# Redesigning a nanobody against ComFB

The target was the competence protein ComFB from Nostocales, or possibly one domain of it: MTKNYRNVMEELIIEEVETQVQRLSPKISKNIKVCEVVAFALNRLPPLYATSKRGWQRQMERGKAELQERITITVRQGITAVVKDPLASGIPLNFEEENAALMAMDKLRNLLQQENLSWDNLAESVEETLLETARGHITWRRGGDEDSFDWESYPQHQM

The starting binder was a 126-residue nanobody: QVQLVESGGGLVQAGDSLRLSCAASGRTASIFNRGWFRQALGKEREFVAVIRIISGETYYTDSVKGRFTISRDNAKNTVYLQMNSLKPEDTAVYYCARVKFGPFDLEDMLEFASYWGQGTQVTVSS

The two are predicted to dock like this:
């Protein structure tokens, strides 16, 4: 891992979140999405990047010496924000689920031959495509072998 | 406070598979990167694998690449180590730990480890 760089503020923020959450009653802290607090703080504090072990150690020391008060205040603000709006923080980020959605959208773009397809216009685009298919303006390539279609016969929707 | 508990160790034959679990408890456990380390009799503890909980990014020591897989179940706050094609050289006490993940050499992972579990013995007979 010799080419990586890391923001040491991630570790400083995580340490402070652990400290502050431990001081809350279990009834309150049990429902806090701590990853939302970490994200809140990361977005509001300056980064401290390092590319080596020695650099990382120096930036950790610098962050503790120079930024700890700001980290403490920002984490407190993050906890307050998450507690006041629990519905906004109710769905954790799921990278596998997000990746599946991205792949599904890419497949739909290819299937409908629309590079500008988005979640906002998906229903309309599907409806329009179904209407064009019913009118005979679009022909579909089948996955099977029974009826062969030539890609050159899709004049309006070629990539 | 964060507590880590390993399970799944045992006695197996060379070529067998075994799955270790590292269950985490504590109100902040969901944001801690977790790693597996091992210590054979008479040797120093060494890094095996680590997963960055937020990104799913994984790293392995060279001797286990292709045979071991680290994975996570965020809903259960549990990290797994799937160990396939086990060798007698894999015999050790396996420990789970929190890892402060940096951009540095894998050999430094032990320095960044804390919140050690109690360990689970894995014995691979020839």
């Amino acid at each position: 891992m010799t080419k990586n760089y890391r923001n040491v503020m991630e570790e400083l923020i995580i340490e402070e979140v652990e400290t502050q959450v431990q001081r809350l009653s279990p009834k309150i802290s049990k429902n806090i999405k701590v990853c939302e607090v970490v994200a809140f703080a990361l977005n509001r504090l300056p980064p401290l990047y390092a590319t080596s072990k020695r650099g990382w150690q120096r930036q950790m020391e610098r962050g503790k010496a120079e930024l700890q008060e700001r980290i403490t205040i920002t984490v407190r603000q993050g906890i307050t924000a998450v507690v006041k709006d629990p519905l906004a923080s109710g769905i954790p980020l799921n990278f596998e689920e997000e990746n599946a959605a991205l792949m599904a959208m890419d497949k739909l773009r290819n299937l409908l031959q629309q590079e500008n397809l988005s979640w906002d216009n998906l229903a309309e685009s599907v409806e329009e495509t179904l209407l064009e298919t019913a009118r005979g303006h679009i022909t579909w390539r089948r996955g099977g072998d029974e009826d062969s279609f030539d890609w050159e016969s899709y004049p309006q929707h070629q990539m | 406070q964060v507590q880590l508990v390993e399970s799944g160790g045992g006695l197996v034959q060379a070529g067998d598979s075994l799955r270790l679990s590292c269950a985490a408890s504590g109100r902040t456990a969901s944001i801690f990167n977790r790693g597996w380390f091992r210590q054979a009799l008479g040797k120093e503890r060494e890094f095996v694998a680590v997963i960055r909980i937020i990104s799913g990014e994984t790293y392995y020591t060279d001797s286990v690449k292709g045979r071991f897989t680290i994975s996570r179940d965020n809903a259960k706050n549990t990290v797994y180590l799937q160990m396939n094609s086990l060798k007698p050289e894999d015999t050790a006490v396996y420990y789970c730990a929190r890892v402060k993940f940096g951009p540095f050499d894998l050999e430094d992972m032990l320095e960044f480890a804390s919140y050690w579990g109690q360990g689970t013995q894995v014995t691979v007979s020839s």

The site combined a helical face of the target, where acidic E10, E11, E15 and E18 accompanied nonpolar I14, V21, V34 and V38, with the N-terminal stretch through R6 and a patch around K53 and W56. Numbering is sequential along each chain and follows no antibody scheme.

All structures and changes in binding described here were predicted, not measured. Each step mutated the best design so far, the incumbent, and was compared with it.

## Step 1. Positions 31, 32 and 52

With I31->L and F32->L in CDR1 and R52->Y in CDR2, the nanobody ranked higher and became the incumbent. Binder R52 had formed a salt bridge with target E10 but sat near the like-charged R6. Tyrosine instead packed against that arginine and hydrogen-bonded to it, plausibly relieving repulsion. L31 kept to the target's I14, V34, C35 and V38 but lost V17, while L32 only grazed I14 and E18, where phenylalanine had packed. No single mutation could be credited.

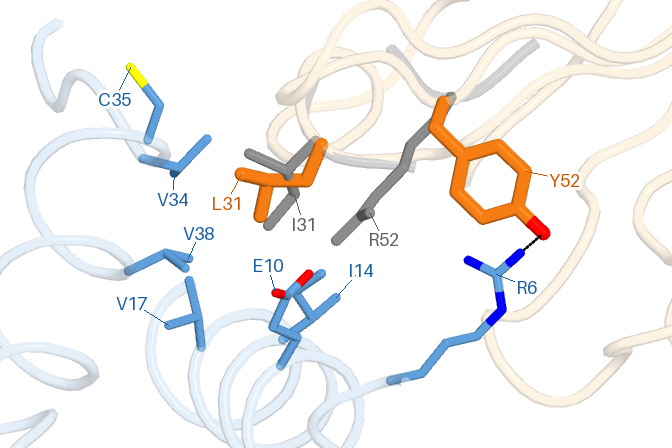
I31->L and R52->Y near target R6, E10, I14 and V34, with old side chains gray, new ones orange and target residues blue. Here and below, any dashes link polar atoms that lie close in one sampled model; some don't hold up in repeat predictions, and the text doesn't count them.

## Step 2. Position 34

The CDR1 mutation R34->L outperformed the incumbent in silico and was kept. Neither side chain touched the target consistently, so the effect was presumably indirect. Binder E57 gained a salt bridge with target R6, while Y52 lost its hydrogen bond to that residue.

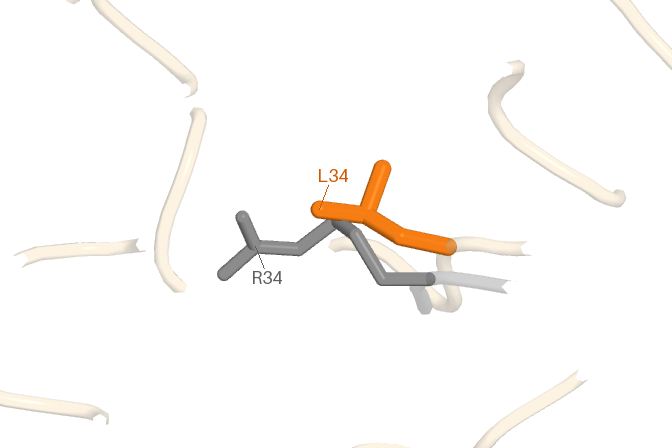
R34->L, with no target residue close enough to draw.

## Step 3. Positions 32, 98 and 102

Combining L32->I in CDR1 with R98->T and G102->A in CDR3 ranked far lower, leaving the incumbent in place. No reliable complex was predicted. Threonine could not reproduce the salt bridge from binder R98 to target E11, and alanine may have restricted the loop where glycine had lain lightly against target R6 and W56.

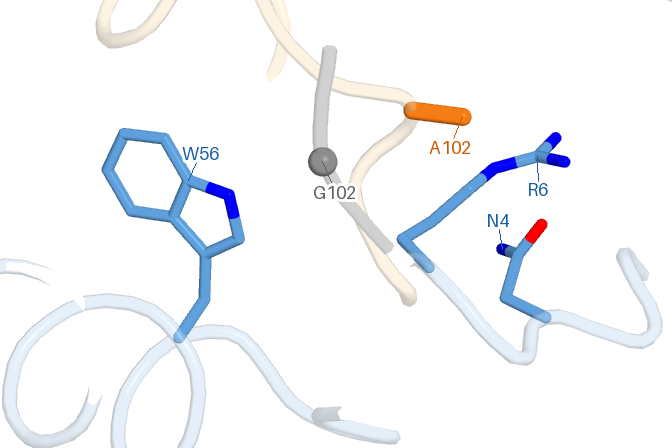
G102->A laid onto the incumbent's pose, near target N4, R6 and W56.

## Step 4. Position 107

E107->D in CDR3 underperformed badly in silico and was discarded. Neither acid made a steady target contact. Nearby, binder P103 stopped packing against target R6, T51 and S52 and gained a backbone hydrogen bond to R6, but these shifts did not clearly explain the drop.

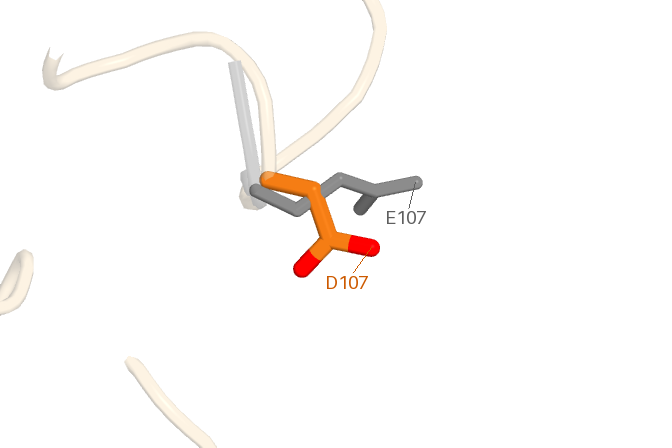
E107->D, with the old binder laid onto the new pose and no target residue within drawing range.

## Step 5. Positions 31, 52 and 98

The variant carrying L31->F, Y52->N and R98->Y, one mutation in each CDR, ranked far worse and was dropped. Its placement was uncertain. Phenylalanine may have crowded the target's patch around I14 and V34, asparagine offered R6 less packing surface, and tyrosine lacked the charge to pair with E11.

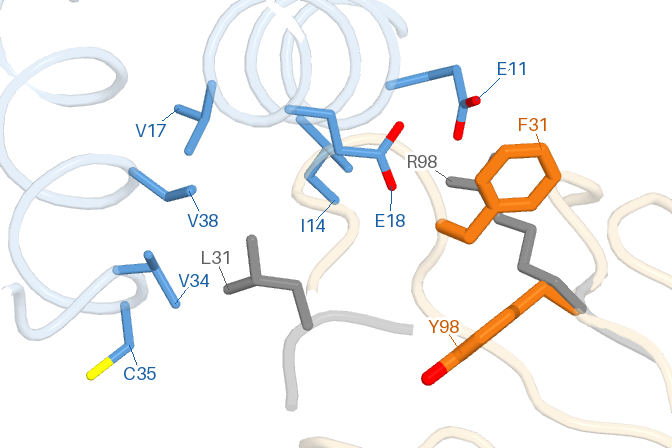
L31->F and R98->Y laid onto the incumbent's pose, near target E11, I14, V34 and V38.

## Step 6. Positions 100, 101, 104 and 111

Together, K100->N, F101->Y, F104->V and E111->Y in CDR3 ranked far below the incumbent, which stood. No dependable pose emerged. The original side chains had packed against target E11, I14 and W56 and paired with K53. Losing charges and shrinking the aromatic at binder position 104 could each have contributed.

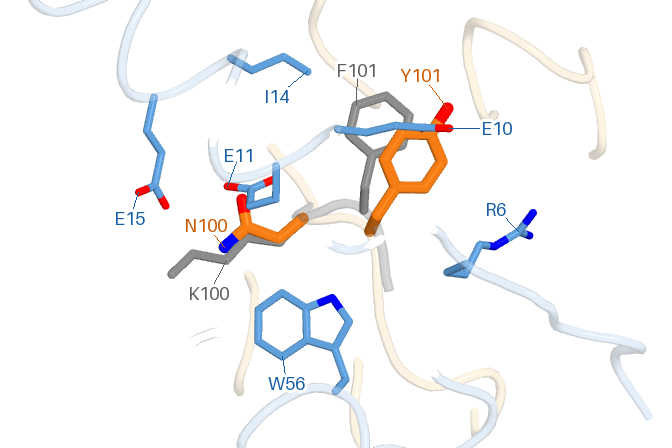
F101->Y and K100->N laid onto the incumbent's pose, near target E11, I14 and W56.

## Step 7. Positions 58, 101, 107 and 114

T58->I in CDR2, joined by F101->L, E107->D and S114->T in CDR3, ranked better and supplied the new incumbent. Only position 101 engaged the target steadily. Phenylalanine had packed against target I14, with backbone hydrogen bonds to E11 and W56. Leucine packed against E10 and W56, and its backbone bonded to R6 and E11. E107->D, unfavorable alone in step 4, was thus carried forward in different company.

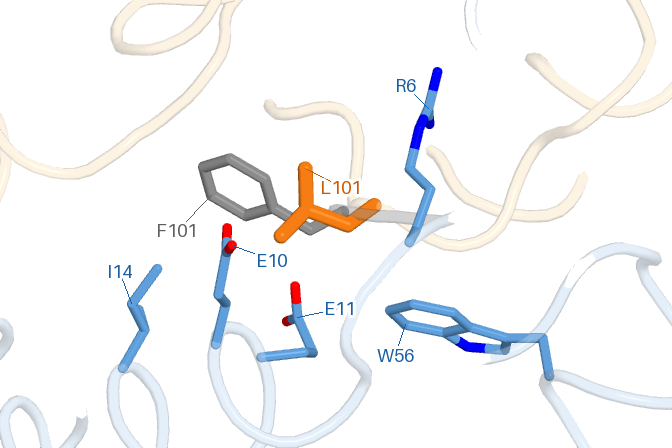
F101->L among target R6, E10, E11, I14 and W56.

## Step 8. Positions 59, 98 and 115

Introducing Y59->F in CDR2 with R98->E and Y115->I in CDR3 gave a far lower rank, and the set was rejected. Binder position 59 lost its hydrogen bonds to the backbone of target T2 and K3, and position 115 lost its bond to E18. E98 gave up the salt bridge with target E11 and brought a negative charge near E18, a probable source of repulsion.

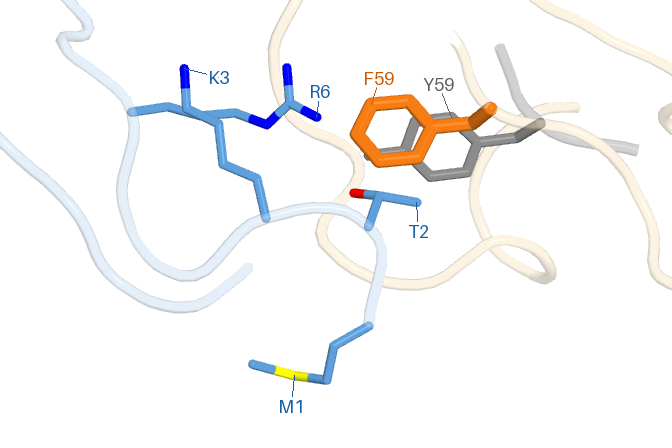
Y59->F beside target M1, T2, K3 and R6.

## Step 9. Position 104

On its own, F104->Q in CDR3 underperformed the incumbent by a wide margin in silico and was not kept. The ring had nestled among target N4 to R6, A50 to K53, and W56. Glutamine packed only against R6, and the backbone hydrogen bonds from binder L101 and P103 to that arginine disappeared. The phenylalanine apparently anchored the loop in a way a flexible polar side chain could not.

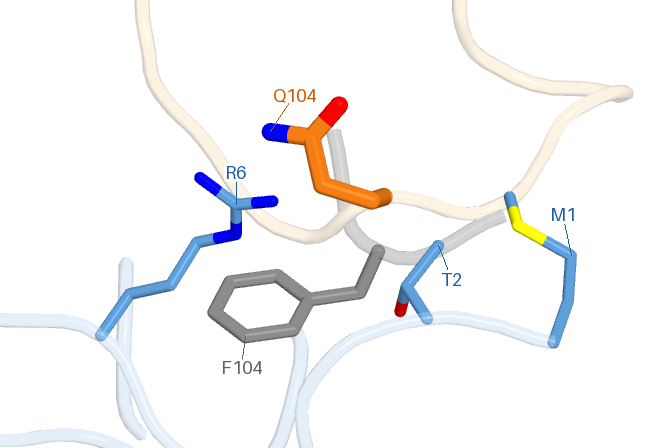
F104->Q near target M1, T2 and R6, with the old binder laid onto the new pose.

## Step 10. Position 101

The reversion L101->F in CDR3 ranked far worse, so leucine stayed. Phenylalanine packed against target E10 and I14 but lost W56 and the backbone hydrogen bonds to R6 and E11. This isolated one mutation from step 7: in this background, the smaller leucine seemed to let the main chain settle against the target.

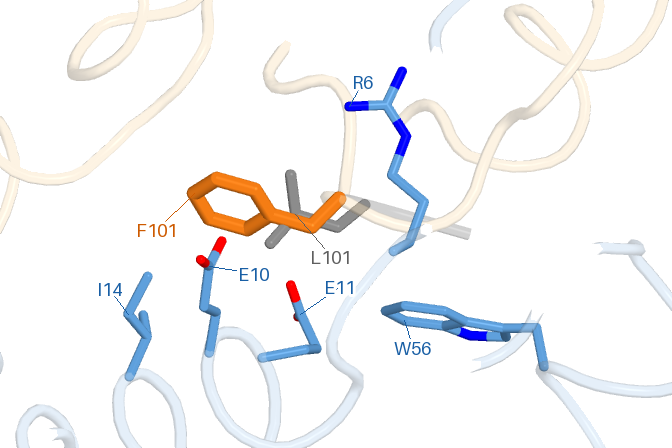
L101->F among target R6, E10, E11, I14 and W56.

## Step 11. Position 98

R98->I in CDR3 fell far below the incumbent in rank and was discarded. The salt bridge with target E11 vanished, and isoleucine found no lasting contact. A new bridge from binder K100 to target E15 did not make up the loss. The result suggested that this acidic face needed arginine's charge and reach, consistent with the other replacements at position 98.

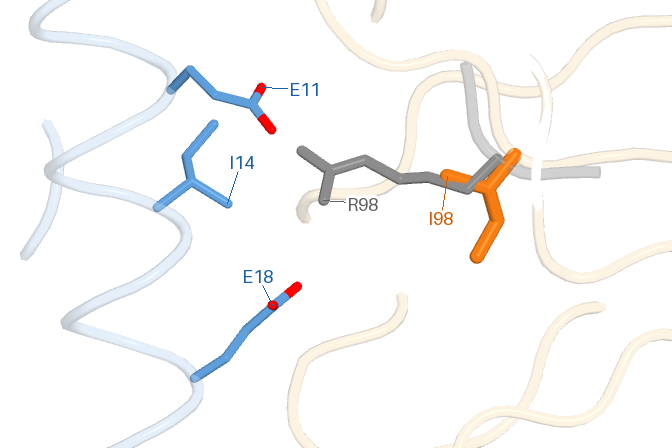
R98->I near target E11, I14 and E18.

## Step 12. Positions 98, 101, 102 and 106

A CDR3 bearing R98->Y, L101->M, G102->S and L106->P ranked far lower and was set aside. The binder could not be placed with confidence. Besides removing the partner of target E11, the mutations altered the leucines that had packed against W56 and M1. Replacing glycine and adding proline may also have distorted the loop.

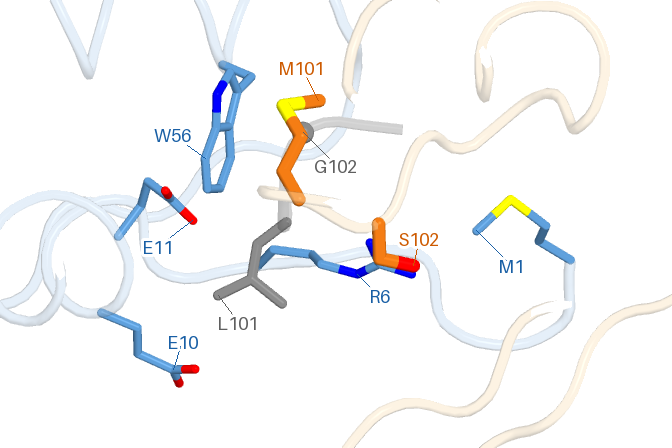
L101->M and G102->S laid onto the incumbent's pose, near target R6, E10, E11 and W56.

## Step 13. Position 28

In CDR1, T28->H underperformed severely in silico, and threonine was retained. Both residues packed against target E18 and hydrogen-bonded to it. Neighboring binder R27 lost a hydrogen bond to target S29, but the contacts otherwise left so large a drop unexplained.

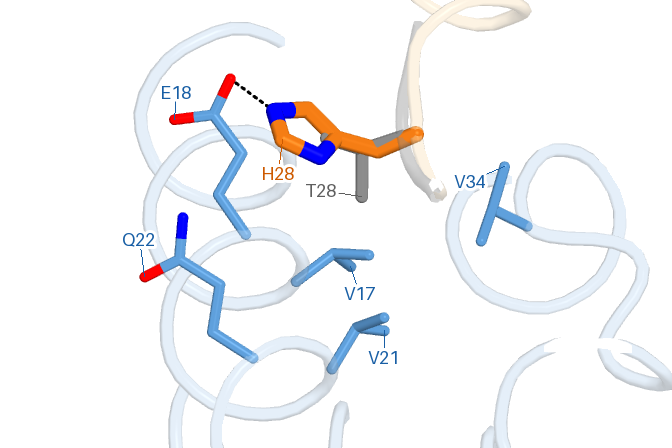
T28->H near target V17, E18, V21 and Q22.

## Step 14. Positions 57, 102 and 103

With E57->I in CDR2 and G102->D and P103->Y in CDR3, the design ranked far worse and did not replace the incumbent. The binder adopted another pose. Position 57 moved from the fringe of the target's N-terminus to K53 and W56, D102 had no stable contact, and Y103 merely brushed target K64 instead of bonding to R6 through its backbone. The glycine-proline pair may have shaped the loop for the original pose.

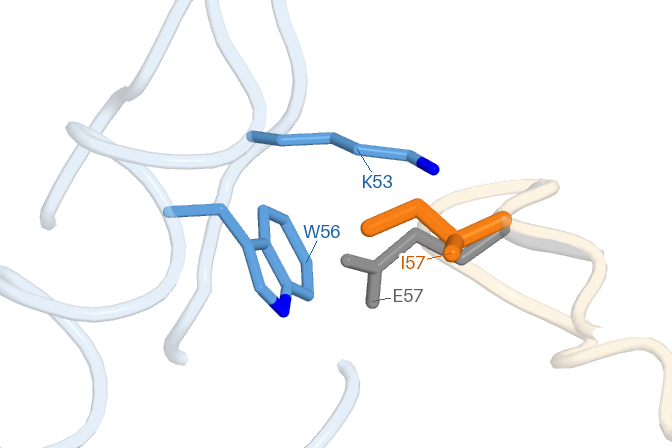
E57->I near target K53 and W56, with the old binder laid onto the new pose.

## Step 15. Positions 28, 106 and 115

T28->S in CDR1 plus L106->M and Y115->M in CDR3 ranked much lower, and the incumbent remained. Target E18 lost its hydrogen bonds from binder positions 28 and 115, although serine still packed against it. M106 only skimmed target M1, where leucine had packed. These losses probably added up.

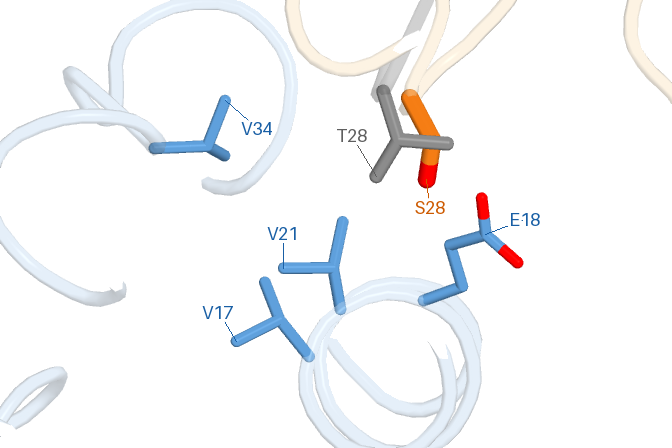
T28->S near target V17, E18, V21 and V34.

## Step 16. Positions 27, 28, 102 and 103

Pairing R27->D and T28->N in CDR1 with G102->A and P103->Y in CDR3 ranked far worse, and none was kept. The prediction yielded no trustworthy pose. Binder R27 had hydrogen-bonded to target S29 and the backbone of V21 and L24, a role that short, acidic aspartate was unlikely to fill. The altered glycine-proline pair offered another possible cause.

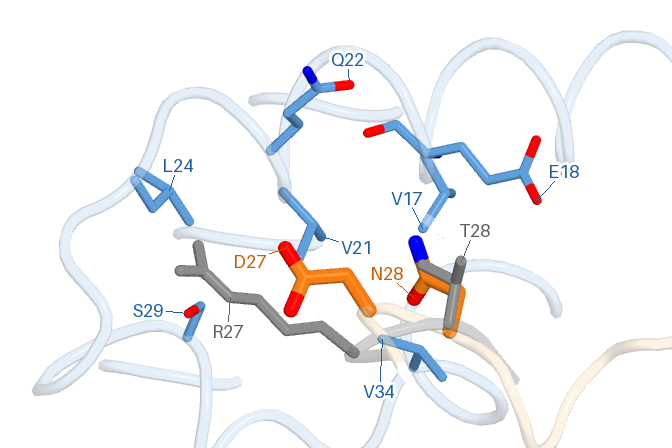
R27->D and T28->N laid onto the incumbent's pose, near target E18, V21, L24 and S29.

## Step 17. Positions 30, 59, 108 and 115

S30->T in CDR1, Y59->F in CDR2, and D108->R and Y115->N in CDR3 together underperformed heavily in silico and were rejected. The pose changed, taking binder position 59 from the target's N-terminus to K53, W56 and Q57. The other mutated residues made no steady contact, ending the salt bridge with target K53 from position 108 and the hydrogen bond to E18 from 115. Arginine at 108 would be expected to repel that lysine in the original pose.

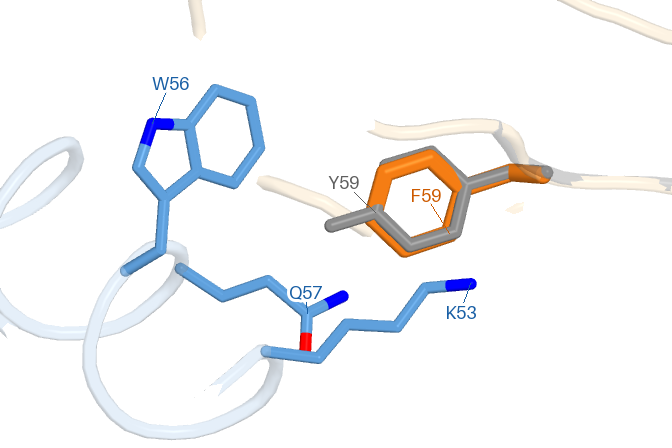
Y59->F near target K53, W56 and Q57, with the old binder laid onto the new pose.

## What the predictions favored

The best design came from step 7. It ranked far higher than the start, had a confidently predicted interface, and carried I31->L, F32->L, R34->L, R52->Y, T58->I, F101->L, E107->D and S114->T.

Its sequence was: QVQLVESGGGLVQAGDSLRLSCAASGRTASLLNLGWFRQALGKEREFVAVIYIISGEIYYTDSVKGRFTISRDNAKNTVYLQMNSLKPEDTAVYYCARVKLGPFDLDDMLEFATYWGQGTQVTVSS

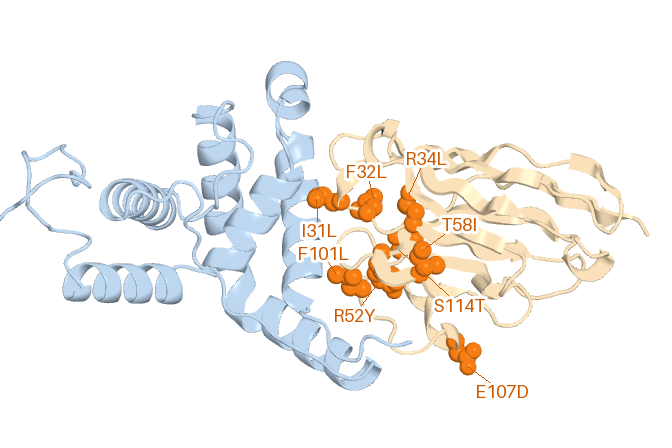
The final complex, with the target pale blue, the binder pale orange and side chains that differ from the start as orange spheres.

Single mutations gave the firmest guidance. The predictions favored a large aromatic at binder position 104 between target R6 and W56, leucine at 101 with its backbone bonded to R6 and E11, arginine at 98 facing E11, and threonine at 28 against E18. They also preferred leucine to arginine at 34, away from direct contact.

Other preferences rested on contacts and grouped mutations. These included an aliphatic side chain at binder position 31 for the target's nonpolar patch, arginine at 27 near S29, and acids at 108 and 111 for K53. Tyrosines at 52, 59 and 115 supplied hydrogen bonds to target R6, the N-terminal backbone and E18, respectively.

By the same predictions, a binder should avoid placing like charges near target R6, E18 or K53, stripping away hydrogen-bonding hydroxyls, or disturbing its own G102-P103 pair.